User: The target is a bacterial MaoC-like domain-containing protein.
Target sequence: MTDFHVSVGECYTFSKTVSESDVYLFAGLTGDLAPNHVNEAMMAKTSYGARIAHGALLVGFMSTASTHVIGANDAENETAVSLGYDKVRFLAPVYFGDTVTVTYSIDRIDPERRRSEADIKVTNQAGVLVAVARHILKWVPNS
Starting nanobody, numbered sequentially along the chain: EVQLVESGGGLVQAGGSLRLSCVASGINFELGAMAWYRQPPGNERDWVATILFDDPYYADSVKGRFTVSRDNAKNTLYLQMNSLEPEDTATYYCWDSKGQIWGQGTLVTVSS

Structure prediction before any mutation:
């Protein structure tokens, strides 16, 4: 029995290999051309050893996972919007060629405030946790 | 070369405590993340805790019971495990972001 558009325990995943194209499109779109994302020769001389993806790109993948929540739960008379992300942390570097998996788990709903909260974990192909966050969705009445 | 060596595992009664250590060599310890993972018998490796610079992060299953810390002068990562439960039984692995490497693991067995 569901009193809201989503239920506690719903889990959605999204997986993608991070390509050079992904990082360069993000860098071009946002203007974030920091050398750690675009200068391989410089990064080869650091302890990272190679270019790394923007942490903020991973937040974009978290947004993709939330879109799956919205698409899977047809909310008549309301529009879902992202209120924000809390406690975003980038816990390990993501390299070009890494495959990341976003796991988006709803662990709280607030029907009175028309909100849901989700725990987000992003892992790479080796099972390493690379990012965490908490996401808040708000369903706004169309009228 | 970069190496991680875990120690401190063993057999402990439920409700007890254990302190794991991970000594790192060949790494500039203060630049990055280090983490603990565990692999329960017959299961996949699960994340336990990460320390990123000075900030600790924990899996929900261990919050309030486990504390991750590190001593940069000794190149050592610690995991203090209190209020141990049988479900904490696993091989515990240290991981380092700079070397992208794993330690060999140390076995923790929690008996009821």
């Amino acid at each position: 029995m569901t009193d809201f558009h989503v239920s506690v325990g719903e889990c959605y995943t999204f997986s993608k290999t991070v390509s050079e194209s992904d990082v360069y499109l993000f860098a071009g779109l946002t203007g974030d051309l920091a050398p750690n994302h675009v200068n391989e020769a410089m990064m080869a001389k650091t302890s990272y050893g190679a270019r790394i993806a923007h942490g903020a790109l991973l937040v974009g993948f978290m947004s993709t996972a939330s879109t799956h929540v919205i698409g899977a739960n047809d909310a008549e008379n309301e529009t879902a919007v992202s209120l924000g992300y809390d406690k975003v942390r980038f816990l390990a570097p993501v390299y070009f060629g890494d495959t990341v998996t976003v796991t988006y788990s709803i662990d709280r709903i607030d029907p009175e405030r028309r909100r849901s909260e989700a725990d987000i974990k992003v892992t790479n192909q080796a099972g390493v946790l690379v990012a965490v966050a908490r996401h808040i969705l708000k369903w706004v009445p169309n009228s | 070369e970069v190496q991680l060596v875990e120690s401190g595992g063993g057999l402990v009664q439920a409700g007890g405590s254990l302190r794991l250590s991970c000594v790192a060599s060949g790494i500039n310890f203060e630049l990055g993340a280090m983490a603990w993972y565990r692999q329960p018998p017959g299961n996949e490796r699960d994340w336990v805790a990460t320390i990123l610079f000075d900030d600790p992060y924990y899996a929900d299953s261990v919050k309030g019971r486990f504390t991750v810390s590190r001593d940069n002068a000794k190149n050592t990562l610690y995991l203090q495990m209190n209020s141990l439960e049988p479900e904490d039984t696993a091989t515990y692995y240290c991981w380092d972001s700079k070397g992208q490497i794993w330690g060999q693991g140390t076995l923790v067995t929690v008996s009821s």

Advisor: All structures and binding outcomes here come from computation, not measurement.

User: Is the mutant with Y to L at position 57 and K to S at position 98 predicted to bind more or less avidly than the start?

Advisor: Less avidly. In the starting design, CDR2's Y57 hydrogen-bonds to target R89 and lies against R89 and L91, while CDR3's K98 grazes target S47. The mutant has no reliable modelled placement, so neither mutation can be singled out.

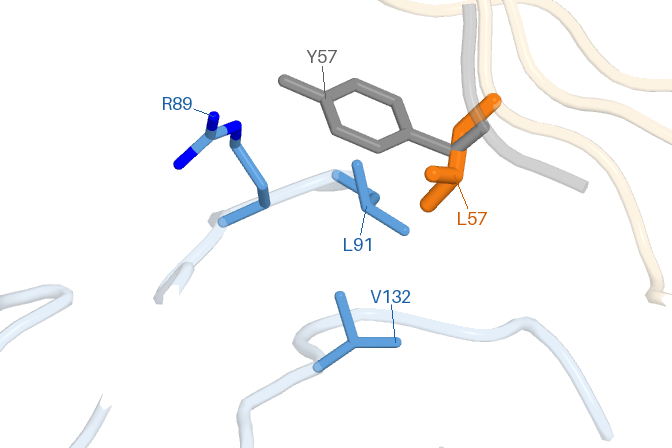
Y to L at position 57 near target R89, L91 and V132, with the old side chain gray, the new one orange and target residues blue. Dashes in these pictures mark polar contacts in a single prediction; some don't hold up in repeat predictions, and the text doesn't count them.

User: Is predicted binding gained or reduced with S to G at position 97?

Advisor: Reduced. S97, in CDR3, only brushes target P93, yet with glycine the complex cannot be placed confidently. Extra flexibility may unsettle the loop.

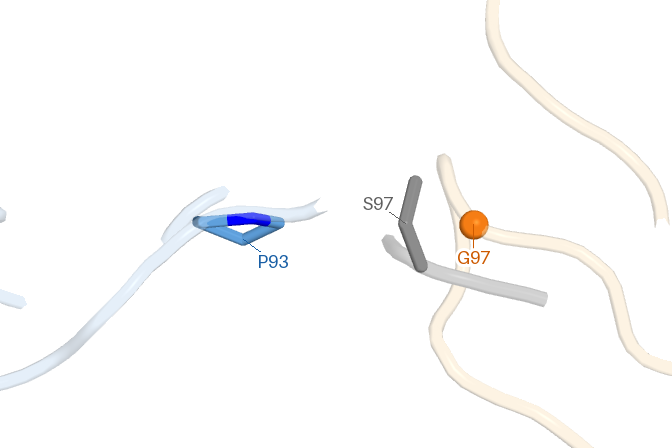
S to G at position 97, beside target P93.

User: Could L to F at position 52, with Y to E at position 57, cost the binder some grip?

Advisor: Yes, the predicted grip loosens, and no dependable pose emerges. L52, in CDR2, skims target F90 and L91. Glutamate at 57 could in principle pair with target R89, but it gives up the ring that covers L91.

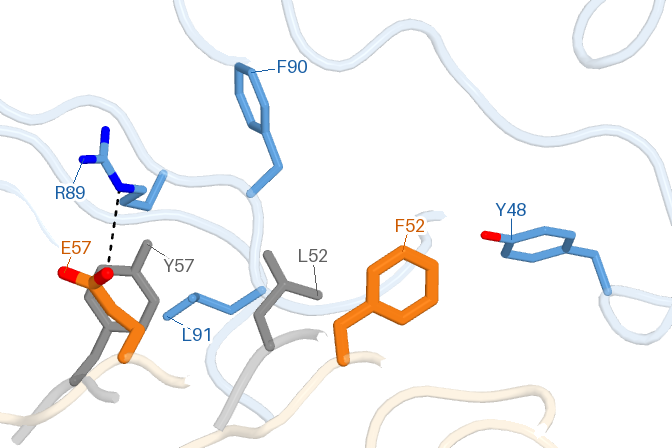
L to F at position 52 and Y to E at position 57, with target Y48, R89, F90 and L91.

User: Might F to V at position 29, with A to P at position 33, be expected to bind more poorly?

Advisor: No, it should bind better, and this becomes the working design. Both sit in CDR1. Position 29 makes no consistent target contact either way, whereas P33 rests against target L91, which alanine hardly reaches. Proline's nonpolar ring plausibly suits that leucine, though the mutations are not tested apart.

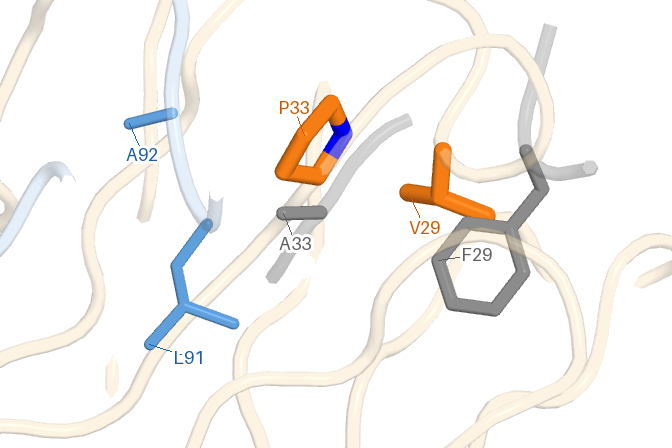
A to P at position 33 and F to V at position 29, with target L91 and A92.

User: Would L to E at position 31, with S to T at position 97, bind less well than the working design?

Advisor: Yes, less well in the prediction. CDR1's L31 leans on target S47 and hydrogen-bonds to it through its own backbone; glutamate keeps neither contact. T97 adds target A92 to serine's contact with P93, which apparently does not compensate.

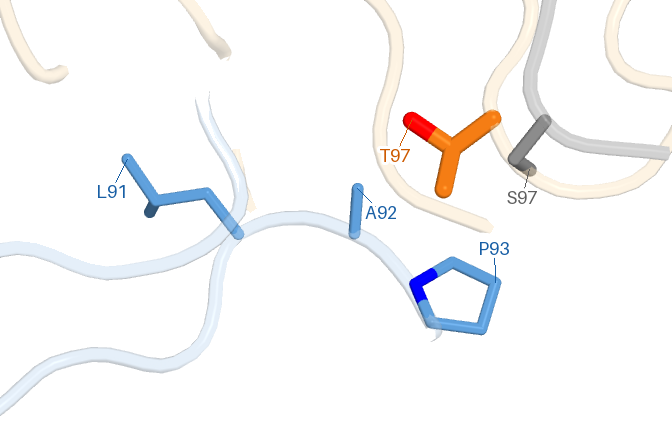
S to T at position 97, with target L91, A92 and P93.

User: Up, down or flat: predicted binding after L to Y at position 52?

Advisor: Down. Leucine and tyrosine both just graze target F90, so the larger ring gains nothing visible. The contacts do not explain the drop.

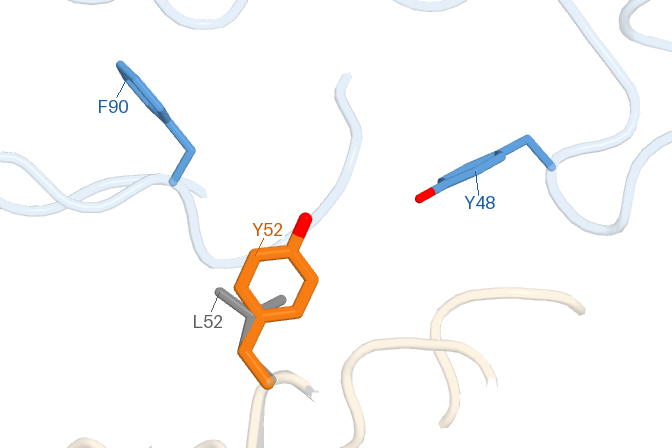
L to Y at position 52, near target Y48 and F90.

User: Does P to S at position 33, with F to L at position 53, give more or less avid predicted binding?

Advisor: About equally avid, so the working design stands. S33 trades proline's packing on target L91 for a hydrogen bond to that residue's backbone. CDR2's position 53 loses a faint touch on target Y48, and binder Y57 loses its hydrogen bond to R89. The gain and losses may cancel.

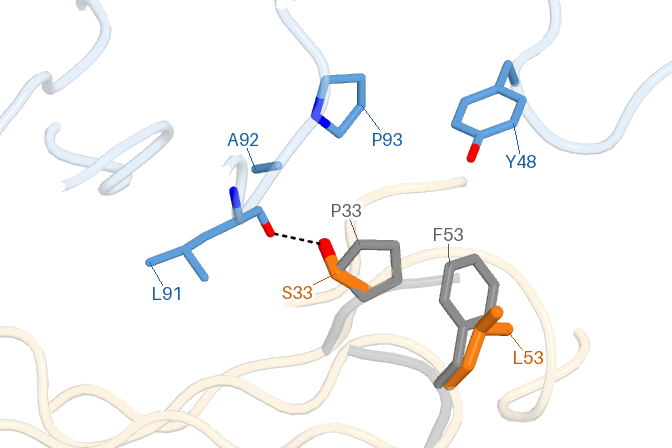
P to S at position 33 and F to L at position 53, with target Y48, L91, A92 and P93.

User: Is binding gained or reduced with L to K at position 31 and Y to R at position 57?

Advisor: Greatly reduced in the prediction, with no trustworthy pose. The mutations replace the binder residues that hold target S47, R89 and L91. Arginine would put a positive charge beside R89, so repulsion is plausible, although the lysine may contribute too.

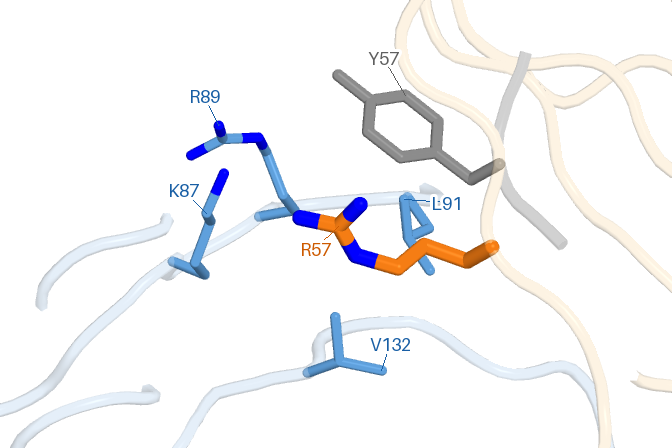
Y to R at position 57, with target K87, R89, L91 and V132.

User: Could Y to F at position 57, with Q to T at position 100, cost some grip?

Advisor: Yes, the modelled grip loosens. F57 still lies against target R89 and L91 but has no hydroxyl for the hydrogen bond. In CDR3, the shorter T100 loses glutamine's contact with target Y95, and framework W102 comes off target V128. Any of these losses could matter.

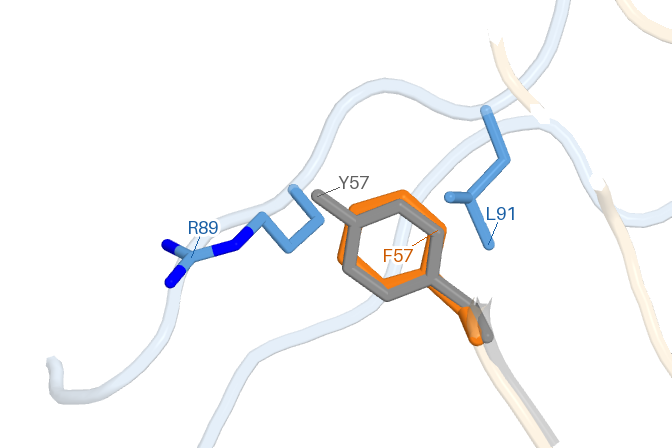
Y to F at position 57, with target R89 and L91.

User: Might W to L at position 95 be expected to bind more poorly?

Advisor: No, it should bind better, and the working design takes it on. In CDR3, tryptophan touches target A92 and V128, while leucine keeps only V128. Binder K98 now settles against target Y48 and Y95, as Q100 leaves that Y95. A smaller nonpolar side chain may let the loop seat more comfortably.

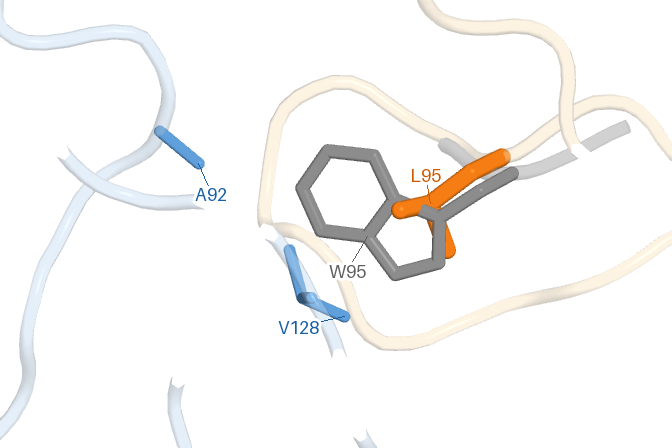
W to L at position 95, with target A92 and V128.

User: Would T to I at position 50 bind less well?

Advisor: No, about as well by prediction, and it is not kept. This CDR2 threonine touches target L91, and the greasier isoleucine reaches L129 too. Binder K98 meanwhile leaves target Y95 and picks up S47 and P93, with no apparent net benefit.

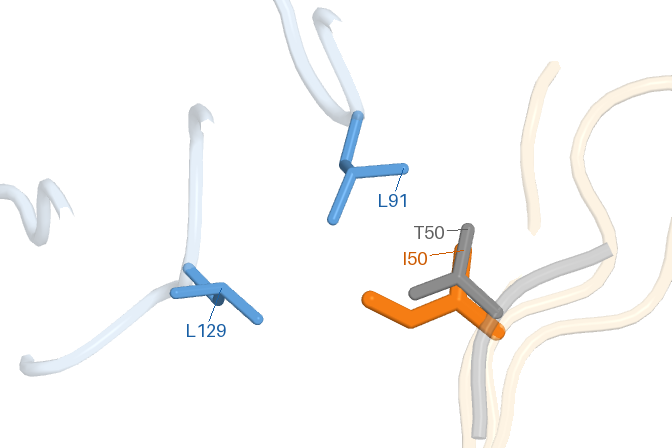
T to I at position 50, with target L91 and L129.

User: Up, down or flat: predicted binding after T to V at position 50 and Y to F at position 57?

Advisor: Down. Valine preserves the contact with target L91, while F57 again keeps its packing but cannot hydrogen-bond to R89. Framework Y37 loses target V128, and K98 exchanges target Y95 for S47 and P93. Both mutants with F57 fare worse, which casts suspicion on it, but neither isolates it.

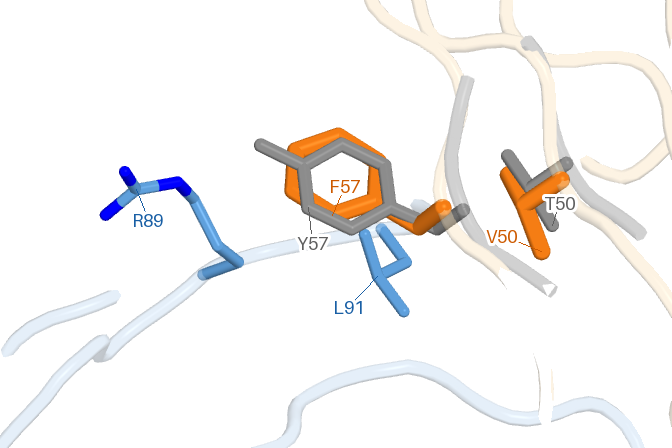
T to V at position 50 and Y to F at position 57, with target R89 and L91.

User: Is L to Y at position 95 predicted to bind more or less avidly?

Advisor: Less avidly. The new tyrosine still meets target V128, and binder S97 gains A92. Binder K98 stops packing on the target's Y95, instead bonding to it through its backbone and also hydrogen-bonding to S47. Despite these additions, leucine beats both aromatics tried here, suggesting that a bulky ring fits poorly.

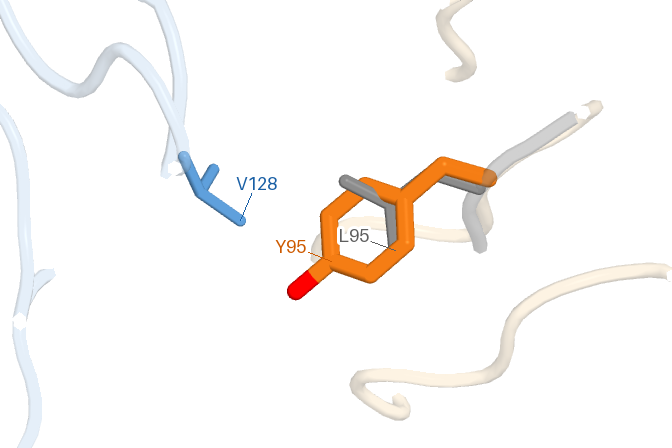
L to Y at position 95, beside target V128.

User: On the current working design, is predicted binding gained or reduced with Y to L at position 57 and K to S at position 98?

Advisor: Gained, and both mutations are carried forward. L57 stays against target R89, without the hydrogen bond or the L91 contact, and binder L52 joins it there. S98 replaces lysine's packing on target Y48 and Y95 with a hydrogen bond from its own backbone to Y95, and binder Q100 returns to that tyrosine. This same pair does worse on the starting design, so its value appears to depend on the intervening changes at positions 29, 33 and 95.

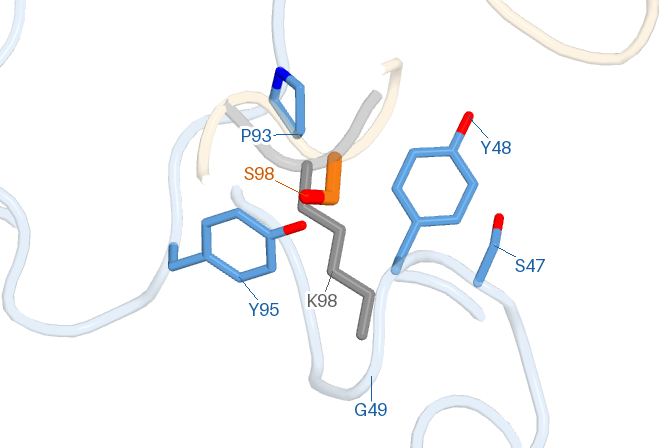
K to S at position 98, with target S47, Y48, G49, P93 and Y95.

User: Could G to A at position 99 cost the binder some grip?

Advisor: Yes, the predicted grip loosens sharply. CDR3's G99 lightly touches target P93 and V128, while alanine holds no stable contact. Binder S98 gains P93, but L52 loses target R89 and Q100 loses target Y95. The loop may need a backbone shape that glycine allows, or have no room for a methyl group.

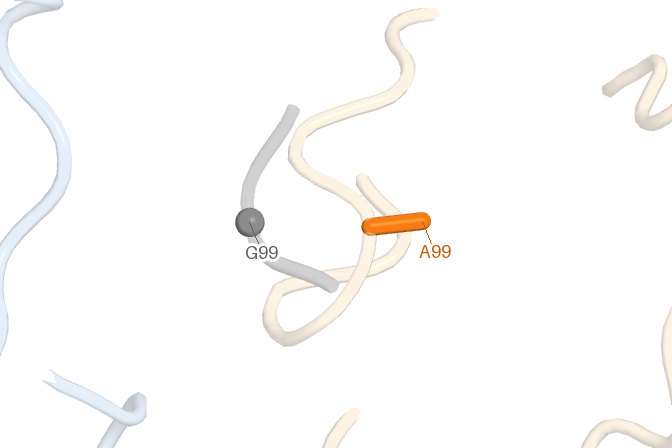
G to A at position 99, with the old binder laid onto the new pose and no target residue near enough to draw.

User: Might F to Y at position 53, with G to A at position 99, be expected to bind more poorly?

Advisor: Yes, far poorer binding is expected. Neither ring at 53 engages the target consistently, and A99 again loses glycine's light contacts. The binder shifts: S97 gains target A92, but Y37, L52 and Q100 come off target V128, R89 and Y95 respectively. Alanine is the likely cause, since it does large predicted damage alone.

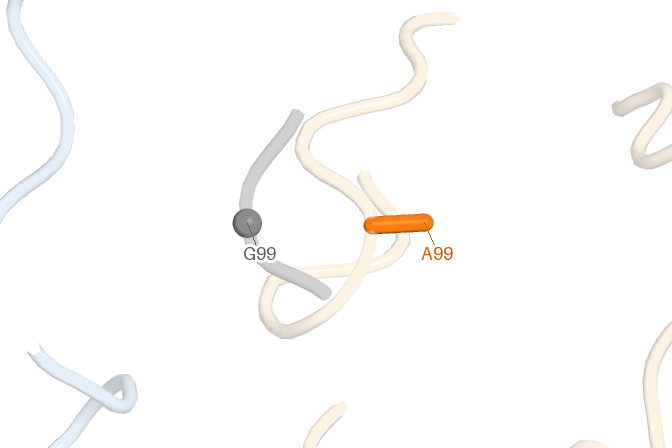
G to A at position 99, with the old binder overlaid on the new pose and no target residue within drawing range.

User: Which design comes out best, and what does this target want from a binder?

Advisor: The best carries F to V at position 29, A to P at 33, Y to L at 57, W to L at 95 and K to S at 98. It is predicted to bind far better than the start, with moderate confidence in the interface.
Its sequence: EVQLVESGGGLVQAGGSLRLSCVASGINVELGPMAWYRQPPGNERDWVATILFDDPLYADSVKGRFTVSRDNAKNTLYLQMNSLEPEDTATYYCLDSSGQIWGQGTLVTVSS

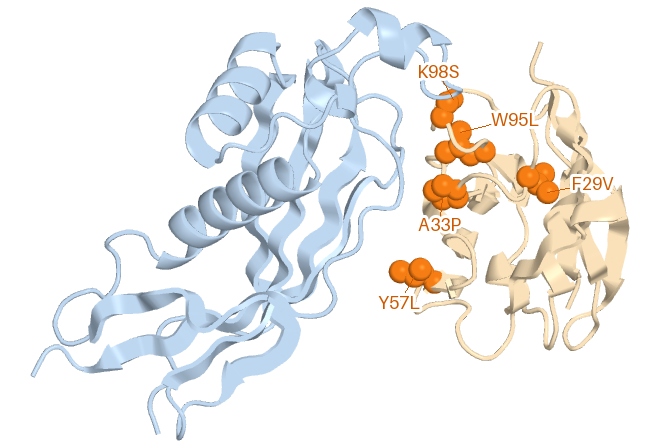
The whole final complex, target pale blue and binder pale orange, with side chains that differ from the start as orange spheres.

The predictions favor nonpolar cover for target L91, V128 and L129. Framework Y37 and W102 join L95 around V128, and Y37 also hydrogen-bonds to the backbone of L129. Framework W47 covers L91 and L129, helped at L91 by T50, where isoleucine does about as well. Target R89 is served by the binder's leucines at 52 and 57, and target Y95 by Q100 and the backbone of S98.

They also favor a compact CDR3, with leucine rather than an aromatic at 95, serine rather than glycine at 97 and, above all, glycine at 99. They disfavor aromatics at 52 and charges at 31 or 57, though those charges appear only in double mutants. The pairing of L57 with S98 is favored only alongside the earlier changes, so it should be judged in the design that will carry it.